User: The target is FAD assembly factor SdhE from Sterolibacterium.

Target sequence: MNMNPPVLSPGRLRWHSRRALLELDLVLERFWQRQEQDGKPLDDEQAQILGELLQLEDHDLWDMLCGRQAVADPRWQALVATLAKV

Starting nanobody, numbered sequentially along its chain: QVQLVESGGGLVQAGGSLRLSCAASGNIPSSTYTGWYRQTPGSQRELVATIRSEGGDYAGNTNYVDSVKGRFTISGDNAKNTVYLQMSSLKPEDTAVYYCNLDQFDEATEDYYEYWGQGTQVTVSS

Predicted complex (target, then binder):
Amino acid sequence: MNMNPPVLSPGRLRWHSRRALLELDLVLERFWQRQEQDGKPLDDEQAQILGELLQLEDHDLWDMLCGRQAVADPRWQALVATLAKV
Amino acid sequence: QVQLVESGGGLVQAGGSLRLSCAASGNIPSSTYTGWYRQTPGSQRELVATIRSEGGDYAGNTNYVDSVKGRFTISGDNAKNTVYLQMSSLKPEDTAVYYCNLDQFDEATEDYYEYWGQGTQVTVSS
């Protein structure tokens, strides 16, 4: 049985995007600003993946975004690429 | 609703000090993320410093951009719903409008709110 966690609300995802590592916080803030400008909410799959990424420790997520660490899950690849380009 | 009012800006000579205040009014929940930003004409706002409140306590959760480390200190006073930016050893390049930002997450409704002040001018003369 696949026991995926529930999809987090947009508000909770936005709150979990505020990080102690400054460089990561700035990337996530730019991501959310672009999401708001586009007016297109994340679909359930994107929200699930973002929730999974936000569970990573700051330095692990940052290293993946900047290319020092491989993307651990193929499902994450598109969103990681998006975050890396914000 | 939350309203933010910045104060403490002004004209100061290089090497001087100012303390900016960001007073929040309204219902402030225990979990907040507050930042000071600054902007010069023709440029985007840039982050200066951040502080996070966990359970109403500001201790230990601060960050600074490299250009202000050692000169600026962000702090909070939960009893006054106020965040401060103590600026020392001011330089002409610190001249900008300083904005306070507060992000708020309501655990009960899961709503996220973002608030900004109107800004306070800091001018550092050479």

Every structure and binding effect discussed here is a computational prediction, not a measurement.

The first candidate changes the binder's phenylalanine 105 to leucine, glutamate 110 to arginine and tyrosine 112 to tryptophan. What happens?

Reply: All three sit in CDR3. Phe105 rests against target Gly11, Arg12 and Trp15, and Tyr112 against target Gly11, Arg14 and Trp15. Glu110 hydrogen-bonds to target Ser9 and forms a salt bridge with target Arg12. The candidate is predicted to bind far more weakly, with no reliable pose. Arginine may repel target Arg12, though any of the changes could be responsible.

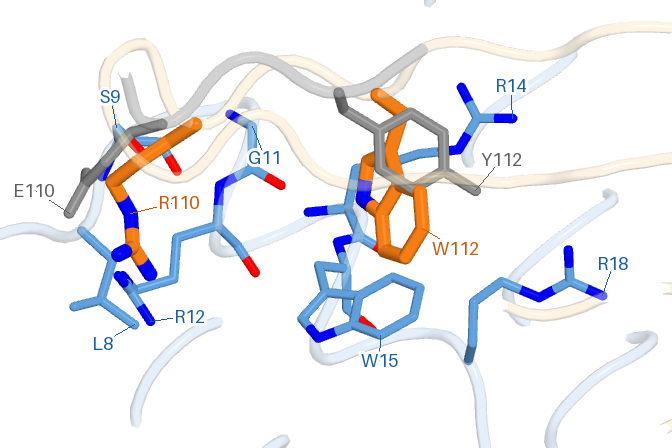
Tyrosine 112 to tryptophan and glutamate 110 to arginine are overlaid on the earlier pose, with old side chains gray, new ones orange and target residues, including Arg12 and Trp15, blue. The close-ups each come from a single predicted structure, whose polar contacts are dashed; the text goes by what most predictions agree on, which may be fewer bonds.

User: What about proline 29 to phenylalanine and threonine 32 to tyrosine, in CDR1?

Reply: Binder Pro29 makes no steady contact, and Thr32 only grazes target Trp15. This pair is predicted to bind more tightly and becomes the current lead. The new residues touch no more than the old, so contacts do not explain the gain.

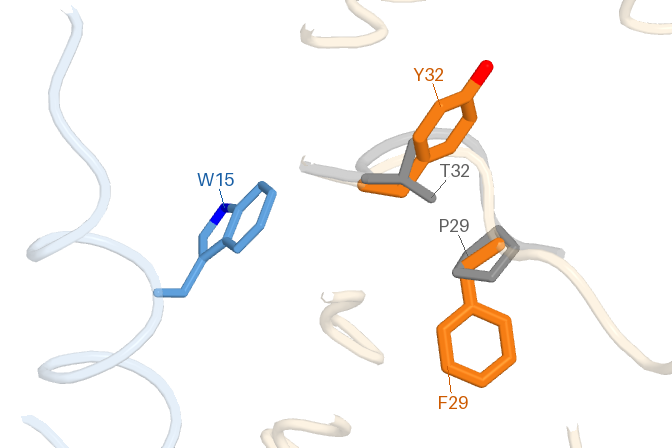
Threonine 32 to tyrosine and proline 29 to phenylalanine appear with target Trp15.

User: Next come tyrosine 32 to arginine, aspartate 103 to glycine and tyrosine 112 to lysine.

Reply: Binder Asp103, in CDR3, forms a salt bridge with target Arg18, while Tyr32 brushes target Trp15 and Tyr112 lies against it. Predicted binding is much weaker than the current lead's, and the binder's placement is uncertain. Removing an acid and adding positive charges probably suits this arginine-rich surface poorly.

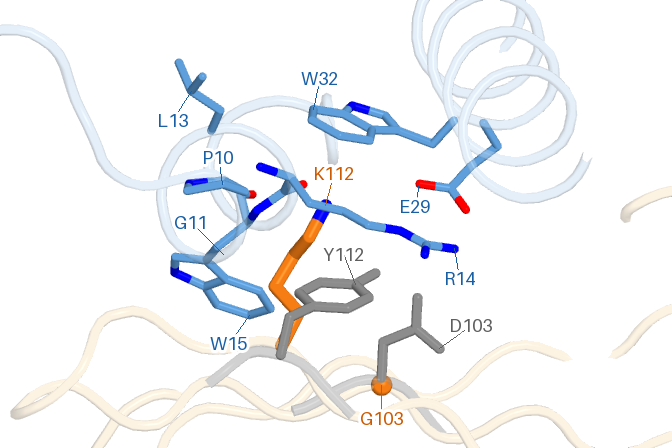
Tyrosine 112 to lysine and aspartate 103 to glycine are overlaid on the earlier pose near target Arg14, Trp15 and Glu29.

User: And tyrosine 33 to aspartate, tyrosine 112 to glutamine and glutamate 114 to tyrosine?

Reply: Tyr33, in CDR1, lies against target Trp15 and Arg18 and hydrogen-bonds to target Asp25. Glu114, in CDR3, pairs with target Arg14 but sits near target Glu29 and Glu36. The candidate is expected to bind far more weakly. No dependable pose emerges, but losing two rings around target Trp15 is a plausible cause.

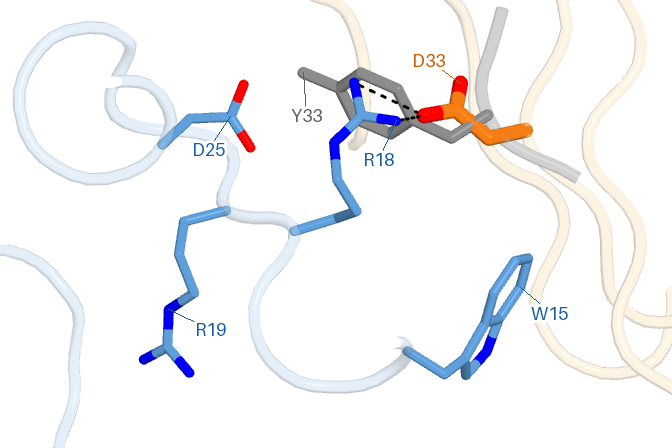
Tyrosine 33 to aspartate is shown with target Trp15, Arg18 and Asp25.

User: How do tyrosine 33 to tryptophan and tyrosine 112 to histidine fare?

Reply: Both binder tyrosines touch target Trp15. Binding is predicted to be much weaker. Trp33 keeps only target Arg18, and His112 only target Trp15. Binder Glu54 gains contacts with target Arg12 and His16, but Glu110 loses its salt bridge and framework Asn63 its hydrogen bond to the backbone of target Ala20. The differently sized rings seem to shift the binder.

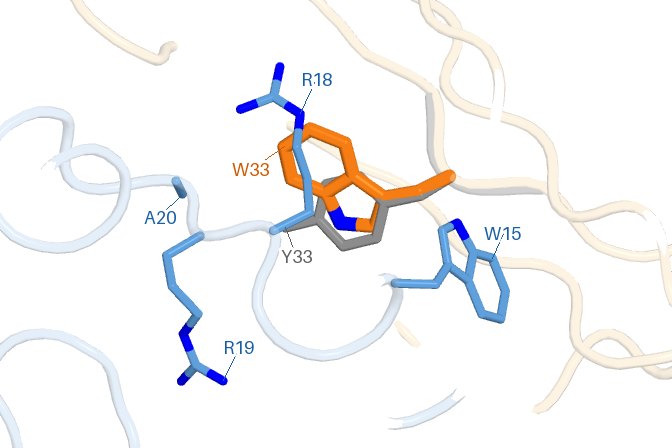
Tyrosine 33 to tryptophan appears near target Trp15 and Arg18, with the old binder overlaid on the new pose.

User: What of serine 31 to aspartate, tyrosine 32 to histidine and glutamate 110 to tyrosine?

Reply: In CDR1, Ser31 rests on target Trp15 and Tyr32 skims it, while Glu110 holds target Ser9 and Arg12. This candidate is predicted to bind far more weakly and cannot be placed confidently. Tyrosine cannot supply the salt bridge to target Arg12, which may contribute.

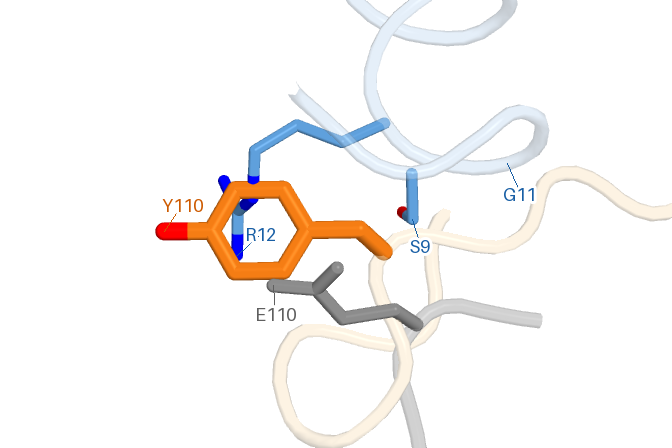
Glutamate 110 to tyrosine is overlaid on the earlier pose beside target Ser9 and Arg12.

User: Suppose the changes are tyrosine 33 to tryptophan, glutamate 110 to tryptophan and glutamate 114 to asparagine.

Reply: The tyrosine contacts target Trp15, Arg18 and Asp25, and the glutamates pair with target Arg12 and Arg14. The prediction is much weaker binding. Trp33 reaches target Trp15, Arg18 and Arg19, Trp110 touches target Ser9, and Asn114 has no steady partner. Both salt bridges disappear, as do the hydrogen bonds from binder position 33 to target Asp25 and from binder Arg52 to target Arg18. The larger rings apparently cannot repay those polar losses.

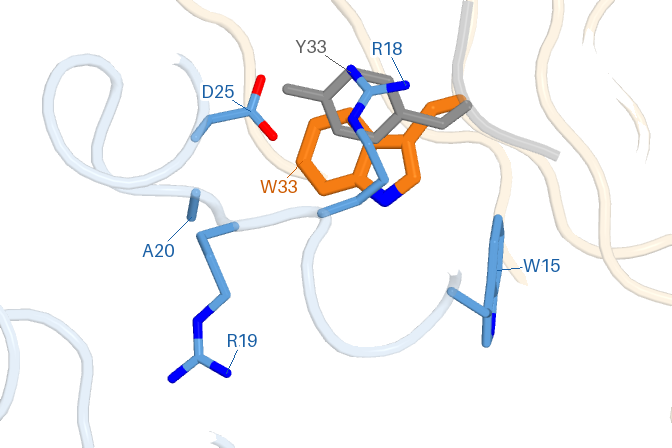
Tyrosine 33 to tryptophan is shown among target Trp15, Arg18, Arg19 and Asp25.

User: And tyrosine 33 to tryptophan with aspartate 103 to glutamate and glutamate 110 to arginine?

Reply: Binder Tyr33 and Asp103 both engage target Arg18, and Glu110 engages target Arg12. The candidate is computed to bind far more weakly, without a trustworthy pose. Position 103 keeps its charge, so the reversal at 110 and the bulk at 33 are likelier suspects, though neither is isolated.

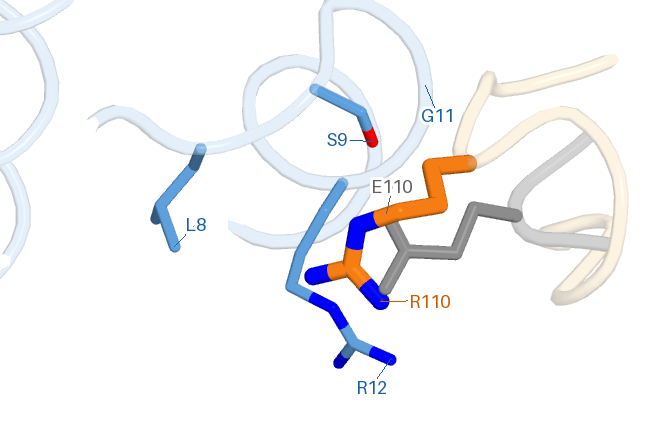
Glutamate 110 to arginine is overlaid on the earlier pose near target Ser9 and Arg12.

User: What follows from arginine 52 to methionine and tyrosine 112 to tryptophan?

Reply: Arg52, in CDR2, hydrogen-bonds to the backbone of target Arg18, and Tyr112 sits against the helix carrying target Trp15. Modelled binding weakens sharply, and the pose is unresolved. Methionine cannot make that bond, and tryptophan may be too large for the tyrosine's place.

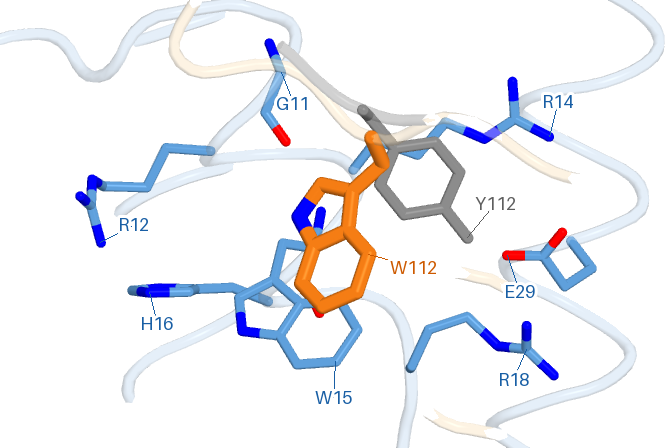
Tyrosine 112 to tryptophan is overlaid on the earlier pose by target Gly11, Arg14 and Trp15.

User: Consider tyrosine 33 to tryptophan, aspartate 103 to tyrosine and phenylalanine 105 to isoleucine.

Reply: The existing rings both touch target Trp15, and the aspartate pairs with target Arg18. This set is predicted to bind much more weakly. Tyr103 hydrogen-bonds to target Arg18 and lies against it, but offers no charge. Ile105 misses target Gly11, and Trp33 gains target Arg19 but loses Asp25. Binder Arg52 also loses its backbone bond. Poorer charge pairing and fit may both matter.

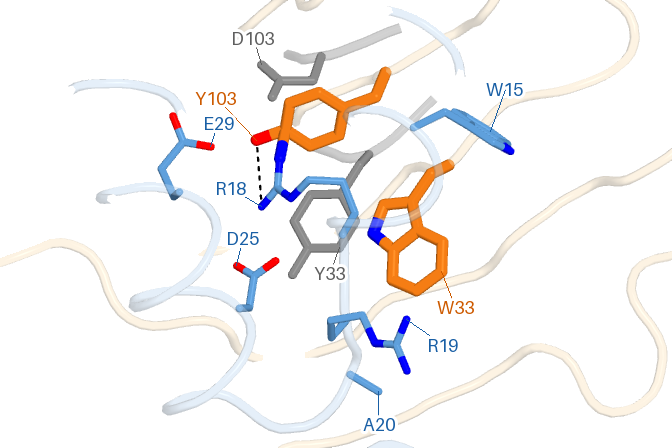
Tyrosine 33 to tryptophan and aspartate 103 to tyrosine appear with target Trp15, Arg18 and Arg19.

User: How about tyrosine 32 to glycine, tyrosine 112 to arginine and glutamate 114 to serine?

Reply: Binder Tyr32 grazes target Trp15, while Tyr112 and Glu114 both contact target Arg14. Far weaker binding is predicted, with no settled placement. Arginine at 112 would trade a ring for a positive charge beside target Arg14, and glycine might loosen CDR1.

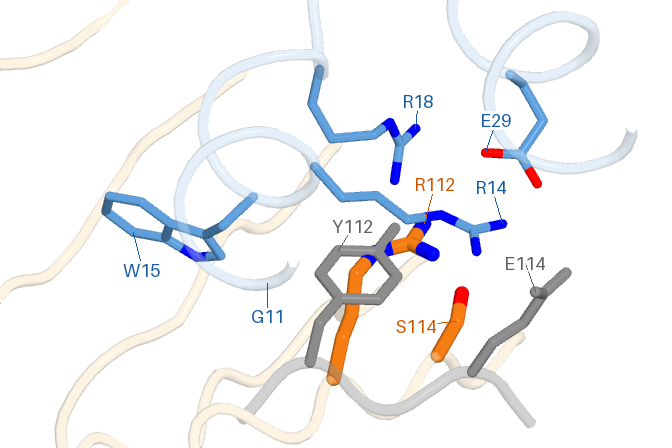
Tyrosine 112 to arginine and glutamate 114 to serine are shown with target Arg14, Trp15 and Glu29.

User: Next are serine 31 to aspartate, aspartate 57 to serine and glutamate 114 to lysine.

Reply: Ser31 touches target Trp15, and Asp57, in CDR2, has no steady contact. Glu114 pairs with target Arg14 near the target's acidic Glu29 and Glu36. The candidate is predicted to bind more tightly, so all three changes enter the current lead. Lys114 forms a salt bridge with target Glu29, despite nearby target Arg14 and Arg18. Asp31 only brushes target Trp15, and Ser57 stays clear. Turning repulsion from target Glu29 into attraction is a likely reason, but is not tested alone.

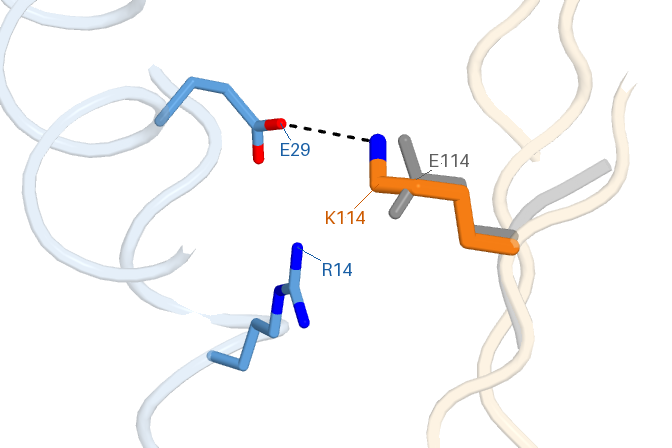
Glutamate 114 to lysine is shown with target Arg14 and Glu29.

User: What about glutamate 54 to tyrosine, aspartate 106 to asparagine and tyrosine 113 to threonine?

Reply: Position 54 is in CDR2 and the others in CDR3, and none steadily touches the target. Predicted binding is about the same, so the current lead stays. The replacements also find no partners, which fits the outcome.

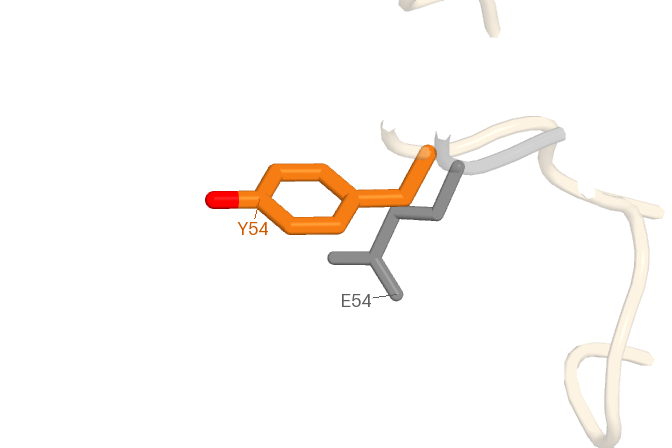
Glutamate 54 to tyrosine is shown with no target residue close enough to draw.

User: And serine 30 to aspartate, glutamate 54 to tyrosine and glycine 55 to lysine?

Reply: These CDR1 and CDR2 residues make no lasting target contact. The candidate is predicted to bind more tightly and becomes the current lead. The new side chains make no lasting contact either, leaving the gain unexplained.

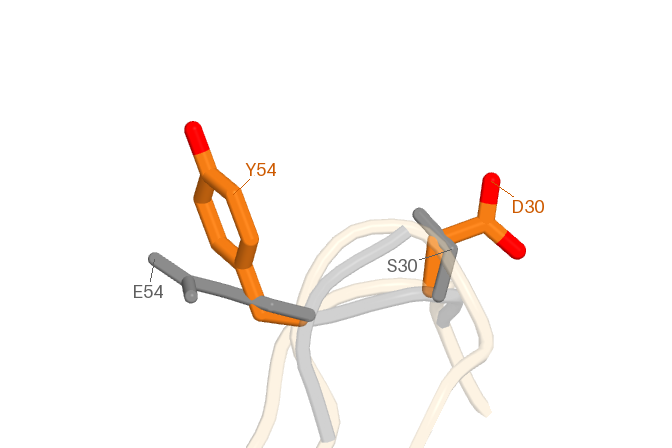
Serine 30 to aspartate and glutamate 54 to tyrosine appear with no target residue near enough to draw.

User: How do aspartate 31 to phenylalanine, glutamate 110 to asparagine and tyrosine 112 to glutamine compare?

Reply: Binder Asp31 skims target Trp15, Tyr112 lies against it, and Glu110 holds target Ser9 and Arg12. Binding is expected to be far weaker, and no pose is reliable. The amides probably replace neither the salt bridge nor the ring's broad surface.

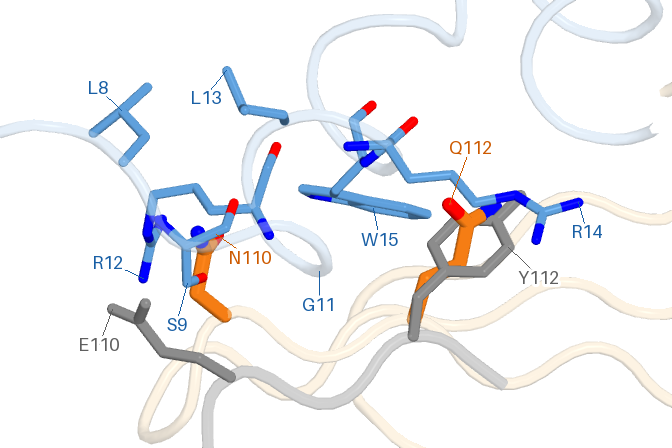
Glutamate 110 to asparagine and tyrosine 112 to glutamine are overlaid on the earlier pose near target Ser9, Arg12 and Trp15.

User: What of aspartate 31 to leucine, tyrosine 33 to proline and phenylalanine 105 to leucine?

Reply: All three touch target Trp15, the aspartate only faintly. Tyr33 also meets target Arg18, and Phe105 target Gly11 and Arg12. The candidate is predicted to bind much more weakly. The replacements keep the same partners, so contacts alone do not explain it. Smaller side chains may cover less surface, or proline may strain the backbone.

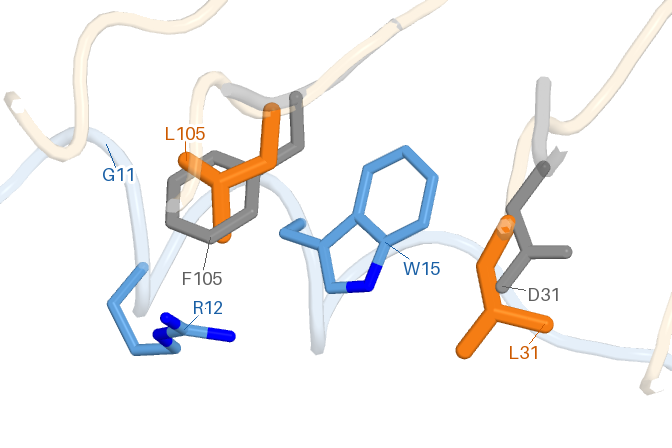
Phenylalanine 105 to leucine and aspartate 31 to leucine appear with target Gly11, Arg12 and Trp15.

User: And tyrosine 33 to glutamine with tyrosine 112 to glutamine?

Reply: Both rings rest on target Trp15, with Tyr33 also against target Arg18 and Tyr112 against target Gly11 and Arg14. Predicted binding is far weaker, with no convincing pose. Flexible, polar glutamines are probably poor substitutes for flat rings here.

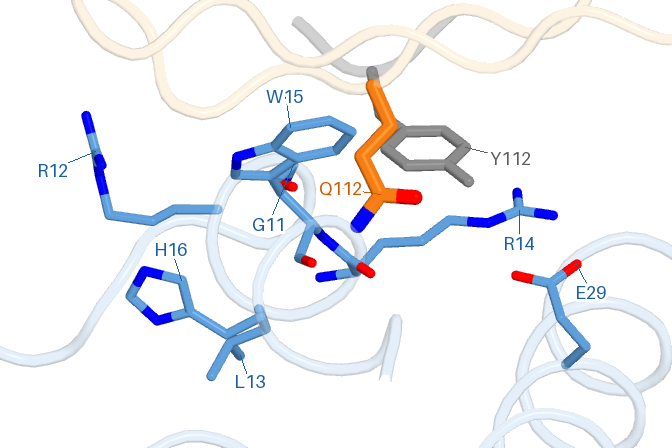
Tyrosine 112 to glutamine is overlaid on the earlier pose beside target Gly11, Arg14 and Trp15.

User: Which design is best overall, and what does this target want?

Reply: The best is the current lead: QVQLVESGGGLVQAGGSLRLSCAASGNIFDDYYTGWYRQTPGSQRELVATIRSYKGSYAGNTNYVDSVKGRFTISGDNAKNTVYLQMSSLKPEDTAVYYCNLDQFDEATEDYYKYWGQGTQVTVSS

It carries Phe29, Asp30, Asp31, Tyr32, Tyr54, Lys55, Ser57 and Lys114. It is predicted to bind far more tightly than the starting nanobody, with a confidently modelled interface.

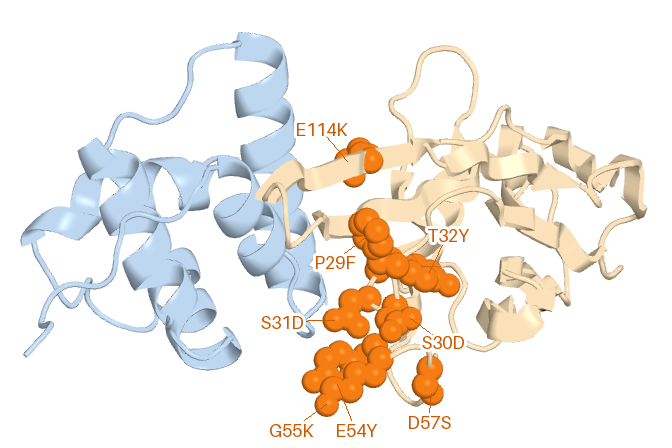
The final complex shows the target in pale blue and the binder in pale orange, with side chains that differ from the start as orange spheres.

The predictions favor aromatic binder residues Tyr33, Phe105 and Tyr112 around target Trp15. They also favor acids facing the target's arginines: Asp103 for target Arg18, and Glu107 and Glu110 for target Arg12. At binder position 114, a lysine that reaches target Glu29 appears to suit. In the framework, Leu47 rests on target Leu26, and Asn63 touches target Leu22 and hydrogen-bonds to the backbone of target Ala20.

The predictions disfavor replacing those three rings, even with other aromatics at 33 or 112, and removing the negative charge at 103 or 110. The gains come from combinations that leave this core intact and alter its surroundings. Because every candidate combines changes, each single-position preference remains an inference.